Engineer: The target is the bacterial divalent-cation tolerance protein CutA: MPYVIILVTTSSKEEAEKIGETIVKEKLAASANIIPSIRSFFFWKTKFYDINEALVIFNTRAELWERVKTRITALHSYELPEIIALPIIAGSDKFFNWIEENTLSPSSVSFIPRDKKETGEDRG

The starting minibinder is: SEKEKEKEVLEEFDDLLAEALNNEEGKKKLAKLLKNPEKLDLLVKAIASSPDAEFWEQISTRVLHKILPPEIVKNFKSKLKEAIKQQ

Predicted starting complex, target first:
């Protein structure tokens, strides 16, 4: 089963932490590594930009890419965030098994506990 | 003409966007530009009609989040999204 690293640039350390925590808690990635300060250089319309940002690195299954992208896009402060996936071409079997055990799959789709709905105003 | 005004406001925005990262007066001018309803309308129309509209959106929001209050950035993003939809 193919595995990917997903790289996400965020405006700040705080945003990286929020996105990282949310995605891992929702089992969309097995882990999130946060680089709290990166320096981003780029040109736009012949002008040079130099800004401080942050980076999140996720390890997950390739088949979760679209769900991770959609979820991060909804959480991200940028309208068009930099979200890219890179293949993991090799890793230990134990590491890959750990990714499988800690991400959503067809066999684990129902593990989230269900609470009884009680509110009348939402009914939802 | 309105097209000329749109071009002038976009050039002003482009210059201020780069300046504001290093200059408190530039930040104030940029905030004033985006708070002016007439200039904001001209600006988002200019961006939306540009062949670079999506890249303008990416760069401007990336930079604006570092330098301006969230409410100003949110209003700009909302107006720009609406203008792009009308294209």
């Amino acid at each position: 089963m193919p595995y990917v690293i997903i790289l996400v640039t965020t405006s700040s350390k705080e945003e990286a932490e929020k996105i990282g925590e949310t995605i891992v808690k929702e089992k969309l990635a097995a882990s999130a590594n946060i680089i709290p300060s990166i320096r981003s250089f780029f040109f736009w319309k012949t002008k040079f930009y130099d800004i401080n940002e942050a980076l999140v690195i996720f390890n997950t299954r390739a088949e979760l890419w679209e769900r991770v992208k959609t979820r991060i896009t909804a959480l991200h402060s940028y309208e068009l965030p930099e979200i890219i996936a890179l293949p993991i071409i090799a890793g230990s079997d134990k590491f890959f098994n750990w990714i499988e055990e800690n991400t959503l799959s067809p066999s684990s789709v129902s593990f989230i506990p269900r609470d009884k709905k009680e509110t009348g105003e939402d009914r939802g | 003409s309105e097209k000329e005004k749109e071009k002038e406001v976009l050039e002003e925005f482009d210059d201020l966007l780069a300046e504001a990262l290093n200059n408190e007066e530039g930040k104030k001018k940029l905030a004033k530009l985006l708070k002016n309803p007439e200039k904001l309308d001209l600006l988002v129309k200019a961006i939306a009609s540009s062949p670079d509209a999506e890249f303008w959106e990416q760069i401007s929001t990336r930079v604006l989040h570092k330098i301006l209050p969230p409410e100003i950035v949110k209003n700009f993003k909302s107006k720009l999204k609406e203008a792009i939809k009308q294209q």

Where is the site?

Analyst: It spans target strands carrying Phe42, Trp44, Lys47, Tyr49 and Ile51 to Glu53, and loops carrying Ser11, Lys45 and Ser77 to Glu82. Every structure and outcome here comes from a model, not an assay.

Engineer: The first candidate swaps binder Arg62 to Leu and Lys66 to Asn, in helix 4. How is the favourability of binding affected?

Analyst: It is predicted to go down. Neither the start nor this candidate docks convincingly, so contacts offer no explanation.

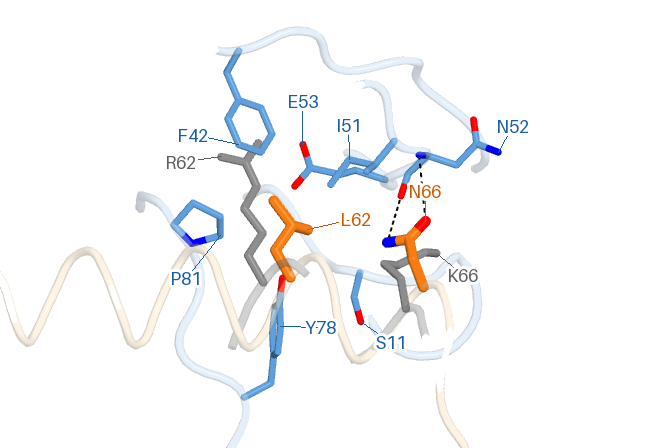
Arg62 to Leu and Lys66 to Asn with target Phe42, Ile51 and Glu53; old side chains are gray, new ones orange and target residues blue. Each close-up shows one of several predicted models, with close polar atoms joined by dashes; the description keeps to bonds found in a majority of the models.

Engineer: Do Asp14 to Pro in helix 1 and Ile59 to Val in helix 4 reduce affinity?

Analyst: Yes, predicted affinity decreases, and placement stays uncertain. Proline may disrupt the helix, though neither swap is isolated.

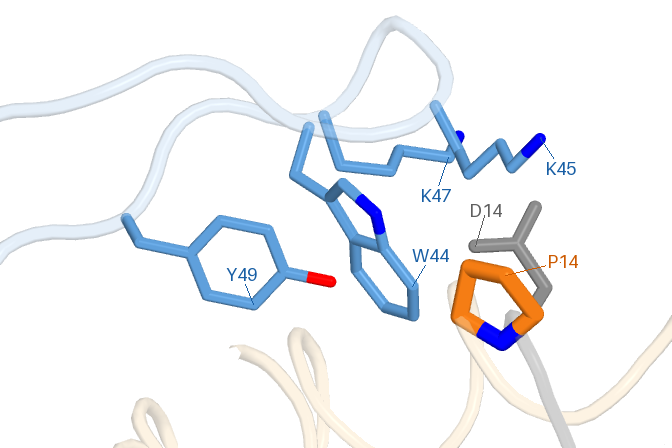
Asp14 to Pro with target Lys45, Lys47 and Tyr49.

Engineer: Should I expect Glu57 to Ala, in helix 4, to boost binding?

Analyst: Yes, a boost is predicted, making this the baseline, the design to beat. A credible pose appears, with Ala57 against target Glu79. Removing a negative charge probably relieves repulsion there.

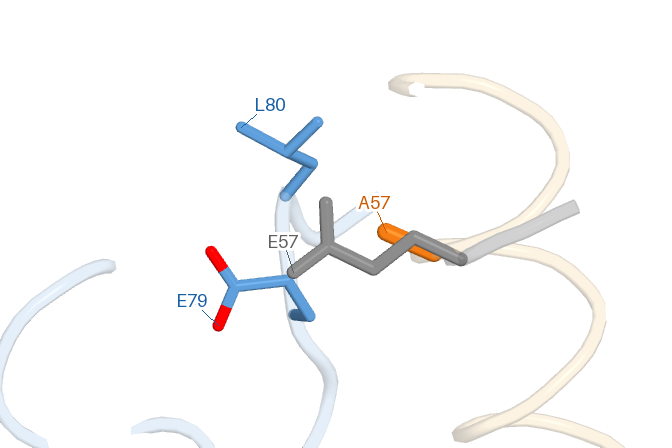
Glu57 to Ala with target Glu79 and Leu80.

Engineer: Next come Asp52 to Asn, Ala57 to Arg and Lys77 to Arg. Loop residue Asp52 touches target Trp44 and pairs with Lys45. Ala57 and helix 5's Lys77 meet target Glu79, and Lys77 hydrogen-bonds to target Ser77's backbone. How does affinity change?

Analyst: The model lowers it sharply, and the pose becomes unreliable. The removed salt bridge or crowding by arginine could be responsible. The baseline stays.

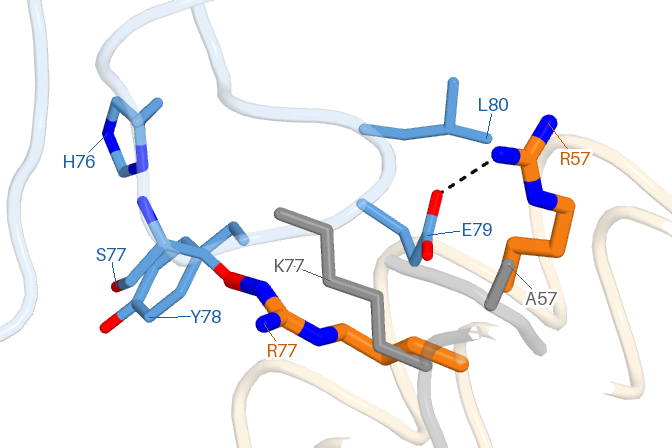
Lys77 to Arg and Ala57 to Arg with target Ser77 and Glu79.

Engineer: Loop residue Ser50 has no lasting contact, while Phe55 in helix 4 rests on target Trp44. How do Ser50 to Glu and Phe55 to Leu affect favourability?

Analyst: It goes up in the prediction, and both carry forward. Leu55 still meets Trp44, Glu50 finds no steady partner, and binder Arg62 loses its salt bridge to target Glu82. None of that explains the gain.

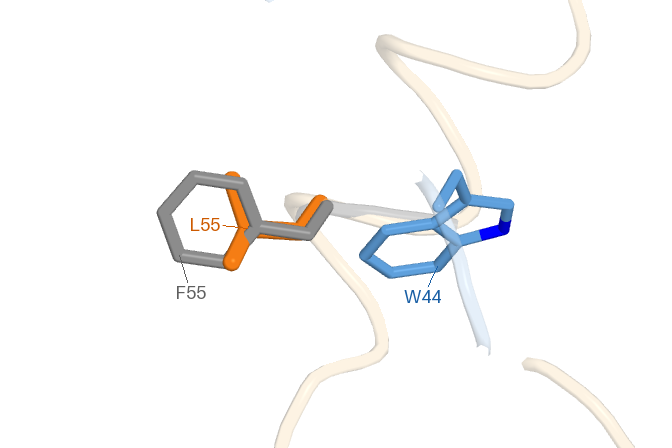
Phe55 to Leu with target Trp44.

Engineer: Leu17 in helix 1 grazes target Tyr49. Gln58 in helix 4 touches target Glu82 and hydrogen-bonds to Leu80's backbone. Do Leu17 to Gln and Gln58 to Ser reduce affinity?

Analyst: No, modelled affinity increases, so both are kept. Gln17 stays peripheral, while Ser58 retains the backbone bond and nestles against target Glu79 and Leu80. Binder Thr61 now bonds to Glu79's side chain, and Arg62 regains target Glu82. The smaller serine may let the helix sit closer.

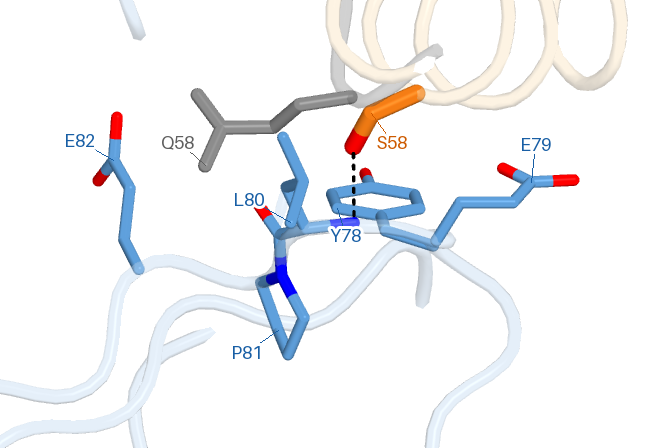
Gln58 to Ser with target Glu79, Leu80 and Glu82.

Engineer: In helix 4, Glu54 touches target Leu80, and Lys66 lies on target Ile51 while hydrogen-bonding to the backbones of Ser11 and Asn52. Should Glu54 to Phe and Lys66 to Leu boost binding?

Analyst: No, expect a steep decline, leaving the baseline unchanged. Both retain their packing, but leucine cannot make lysine's hydrogen bonds. That is a plausible cause, although Phe54 may contribute.

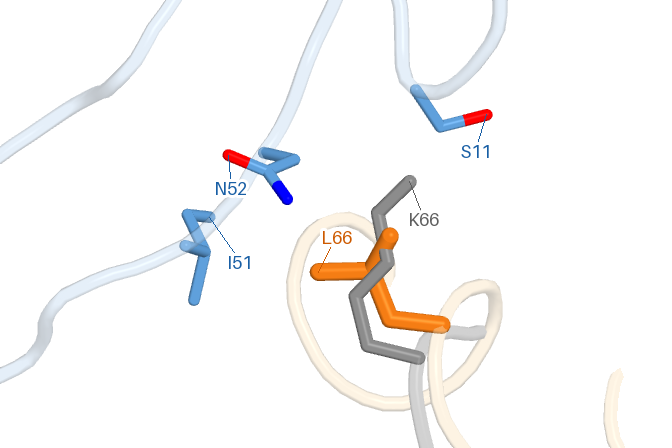
Lys66 to Leu with target Ser11, Ile51 and Asn52.

Engineer: Gln17 brushes target Trp44 and Tyr49, while Ala57 and Ser58 sit on the target's Glu79 loop. How do Gln17 to Leu, Ala57 to Glu and Ser58 to Gln change affinity?

Analyst: Predicted affinity falls a long way, so all are dropped. Glu57 puts like charge beside target Glu79, Gln58 lacks the backbone bond, and binder Glu54 and Leu55 leave target Leu80. Repulsion and bulk probably push the helix away.

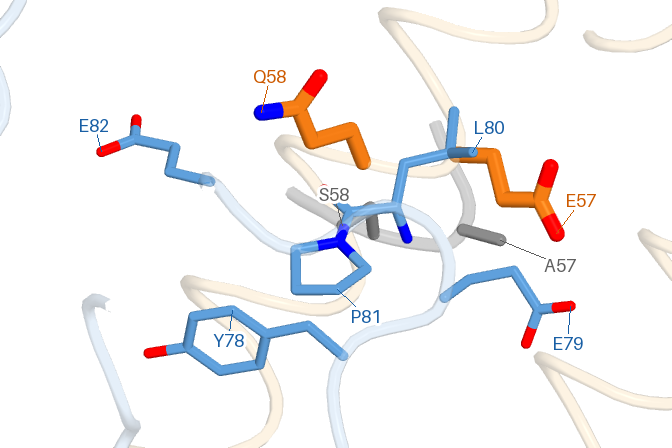
Ser58 to Gln and Ala57 to Glu with target Glu79 and Leu80.

Engineer: Along helix 4, Glu54 meets target Leu80, Trp56 covers target Trp44 and Lys45, and His65 skims target Ser11 and Ser77. How is favourability affected by Glu54 to Leu, Trp56 to Tyr and His65 to Leu?

Analyst: Computed favourability goes up, giving a new baseline despite lost salt bridges to target Lys45 and Lys47. Leu54 touches both Glu79 and Leu80 on the target, Tyr56 keeps tryptophan's partners, and Leu65 just reaches target Tyr78. Trading an acid for a nonpolar group near Glu79 may help, but the credit is shared.

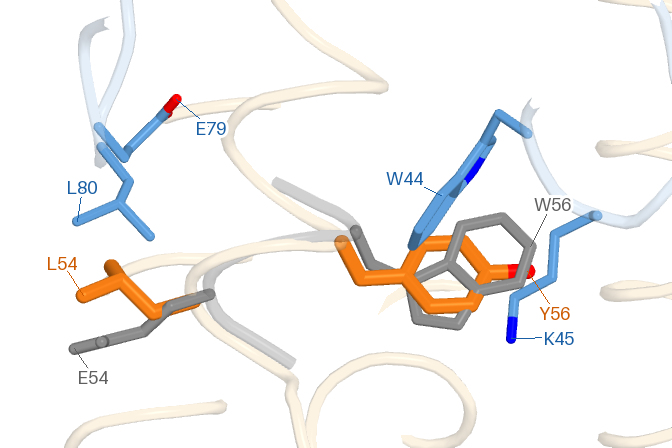
Trp56 to Tyr and Glu54 to Leu with target Trp44, Lys45, Glu79 and Leu80.

Engineer: Ala18 in helix 1 sits against target Lys47 and Tyr49, Ser58 bonds to the target backbone at Glu79 and Leu80, and Ile59 touches target Trp44. Do Ala18 to Tyr, Ser58 to Ile and Ile59 to Trp reduce affinity?

Analyst: Yes, predicted affinity drops heavily and no dependable pose survives. Larger side chains probably overfill the interface, and isoleucine lacks serine's hydroxyl. None is kept.

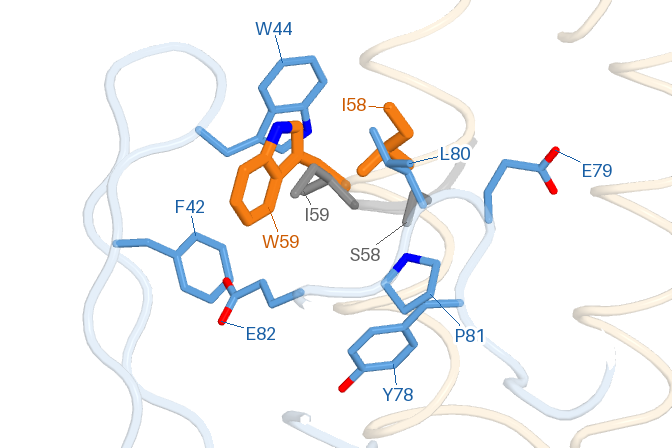
Ser58 to Ile and Ile59 to Trp with target Phe42, Trp44, Glu79 and Leu80.

Engineer: In helix 1, Asp14 grazes target Lys45, Lys47 and Tyr49, and Gln17 grazes Tyr49. Should Asp14 to Asn and Gln17 to Leu boost binding?

Analyst: No, expect little change, so the baseline holds. Asn14 stays marginal and Leu17 settles onto Tyr49, suggesting this edge contributes little.

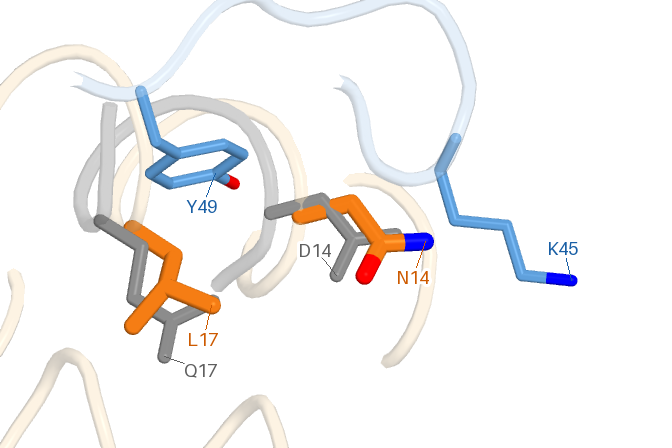
Asp14 to Asn and Gln17 to Leu with target Lys45 and Tyr49.

Engineer: Now Gln17 to Leu, still beside target Tyr49, joins Glu24 to Pro in helix 2 and binder Leu80 to Ser in helix 5. Neither Glu24 nor that leucine holds a contact. How does affinity change?

Analyst: The model raises it, and all three enter the baseline. Leu17 only brushes Tyr49, Pro24 has no steady partner, Ser80 skims target Glu79, and binder Lys77 loses a salt bridge to Glu79. These contacts leave the gain unexplained.

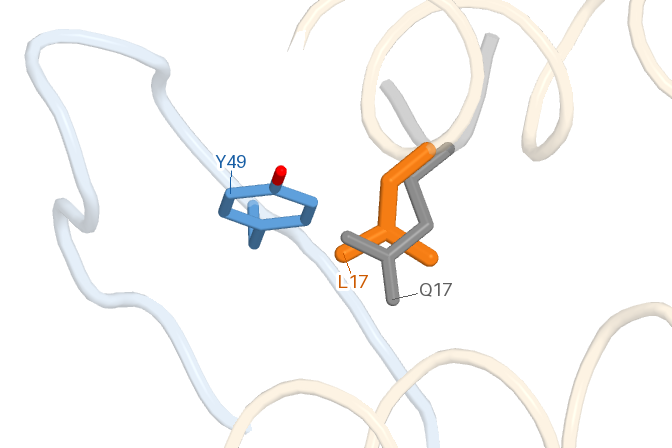
Gln17 to Leu with target Tyr49.

Engineer: Leu54 lies on target Glu79 and Leu80, Tyr56 on target Trp44 and Lys45, and helix 5's Gln86 is free. How do Leu54 to Ile, Tyr56 to Trp and Gln86 to Ala affect favourability?

Analyst: It is essentially unaffected in the model, so none carries forward. Ile54 and Trp56 keep the same partners, probably because their chemistry is similar, and Ala86 stays free.

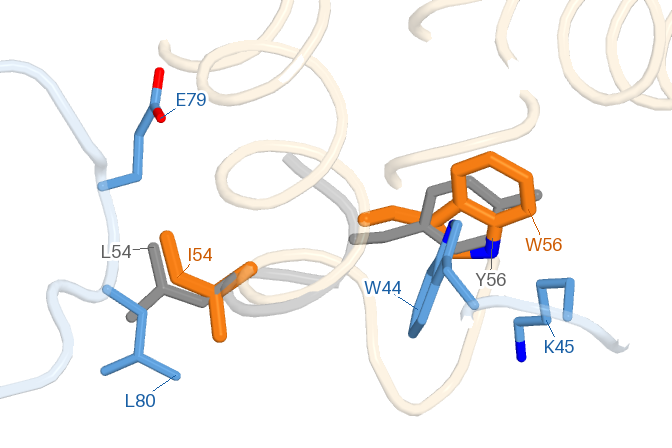
Leu54 to Ile and Tyr56 to Trp with target Trp44, Lys45, Glu79 and Leu80.

Engineer: Ile59 rests on target Trp44. Does Ile59 to Val reduce affinity?

Analyst: No, predicted affinity seems steady, and the baseline stands. Valine still reaches Trp44, so the extra carbon looks dispensable.

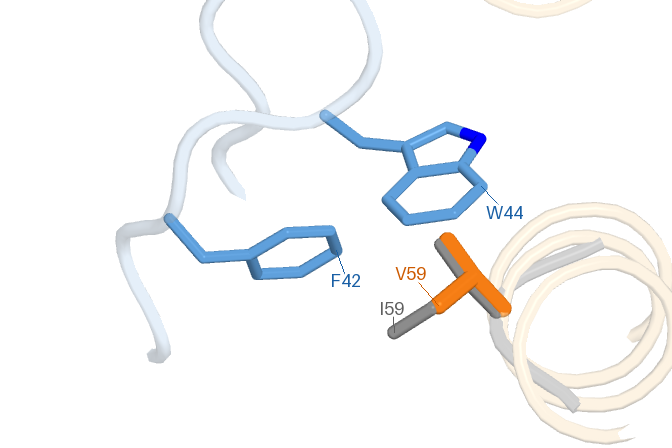
Ile59 to Val with target Phe42 and Trp44.

Engineer: Leu55 touches target Trp44 and Leu80. Should Leu55 to Phe boost binding?

Analyst: No, expect about the same. Phenylalanine meets both too, so either hydrophobic shape apparently fits. Leucine stays.

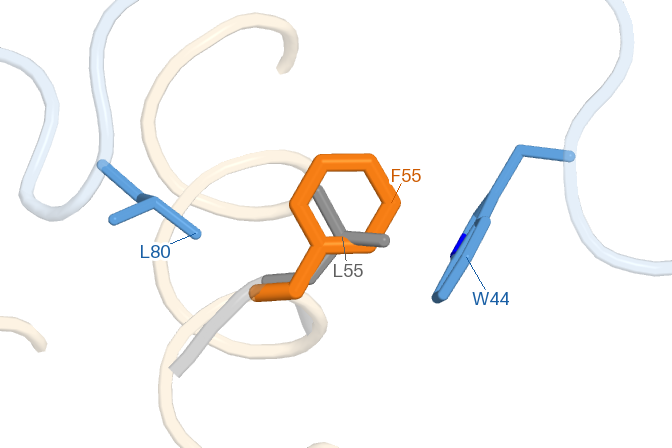
Leu55 to Phe with target Trp44 and Leu80.

Engineer: Glu50 brushes target Lys45, and Tyr56 covers it and Trp44. How do Glu50 to Ala and Tyr56 to Phe change affinity?

Analyst: They probably leave it unchanged, by the model's estimate. Ala50 loses touch, Phe56 keeps both partners, and binder Asp14 pairs with Lys45. The ring seems to matter more than its hydroxyl. Neither swap is adopted.

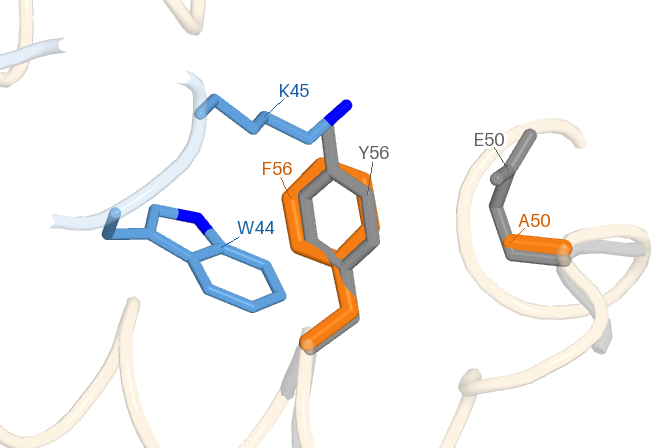
Tyr56 to Phe and Glu50 to Ala with target Trp44 and Lys45.

Engineer: Which design is best overall?

Analyst: The baseline that gained Leu17, Pro24 and Ser80, with a confident pose and far better predicted binding than the start: SEKEKEKEVLEEFDDLLAEALNNPEGKKKLAKLLKNPEKLDLLVKAIASEPDALLYASISTRVLLKILPPEIVKNFKSKSKEAIKQQ

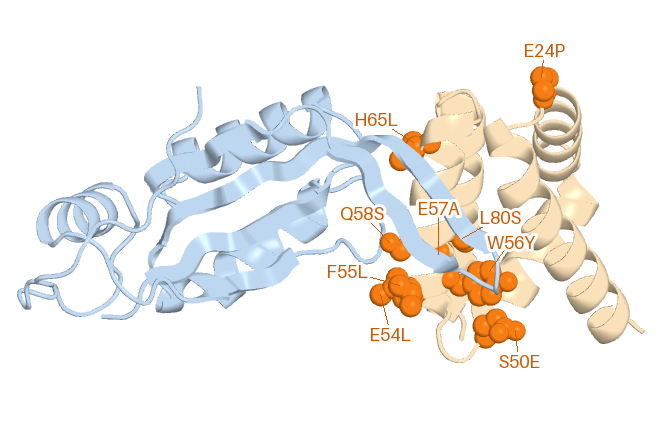
The final complex, with the target pale blue, the binder pale orange and side chains differing from the start as orange spheres.

Engineer: What does this target want from a binder?

Analyst: The predictions favor an interface carried by helix 4. Against the target's Glu79 loop, they favor small, uncharged Ala57, backbone-bonding Ser58, a hydrogen bond from Thr61, and Leu or Ile at 54. Around target Trp44, they accept Leu or Phe at 55, an aromatic at 56, and Ile or Val at 59.

Further along, Arg62 pairs with target Glu53, Val63 meets target Phe42 and Tyr49, Leu65 meets target Tyr78, and Lys66 bonds to the target backbone. Outside that helix, Asp15 pairs with target Lys47, Ala18 and Leu21 cover target Tyr49, and Lys77 bonds to target Ser77's backbone.

The clearest thing to avoid is negative charge at binder position 57. Bulk at 18 or 57 to 59 and replacing Lys66 also look risky, though that evidence comes from combined swaps.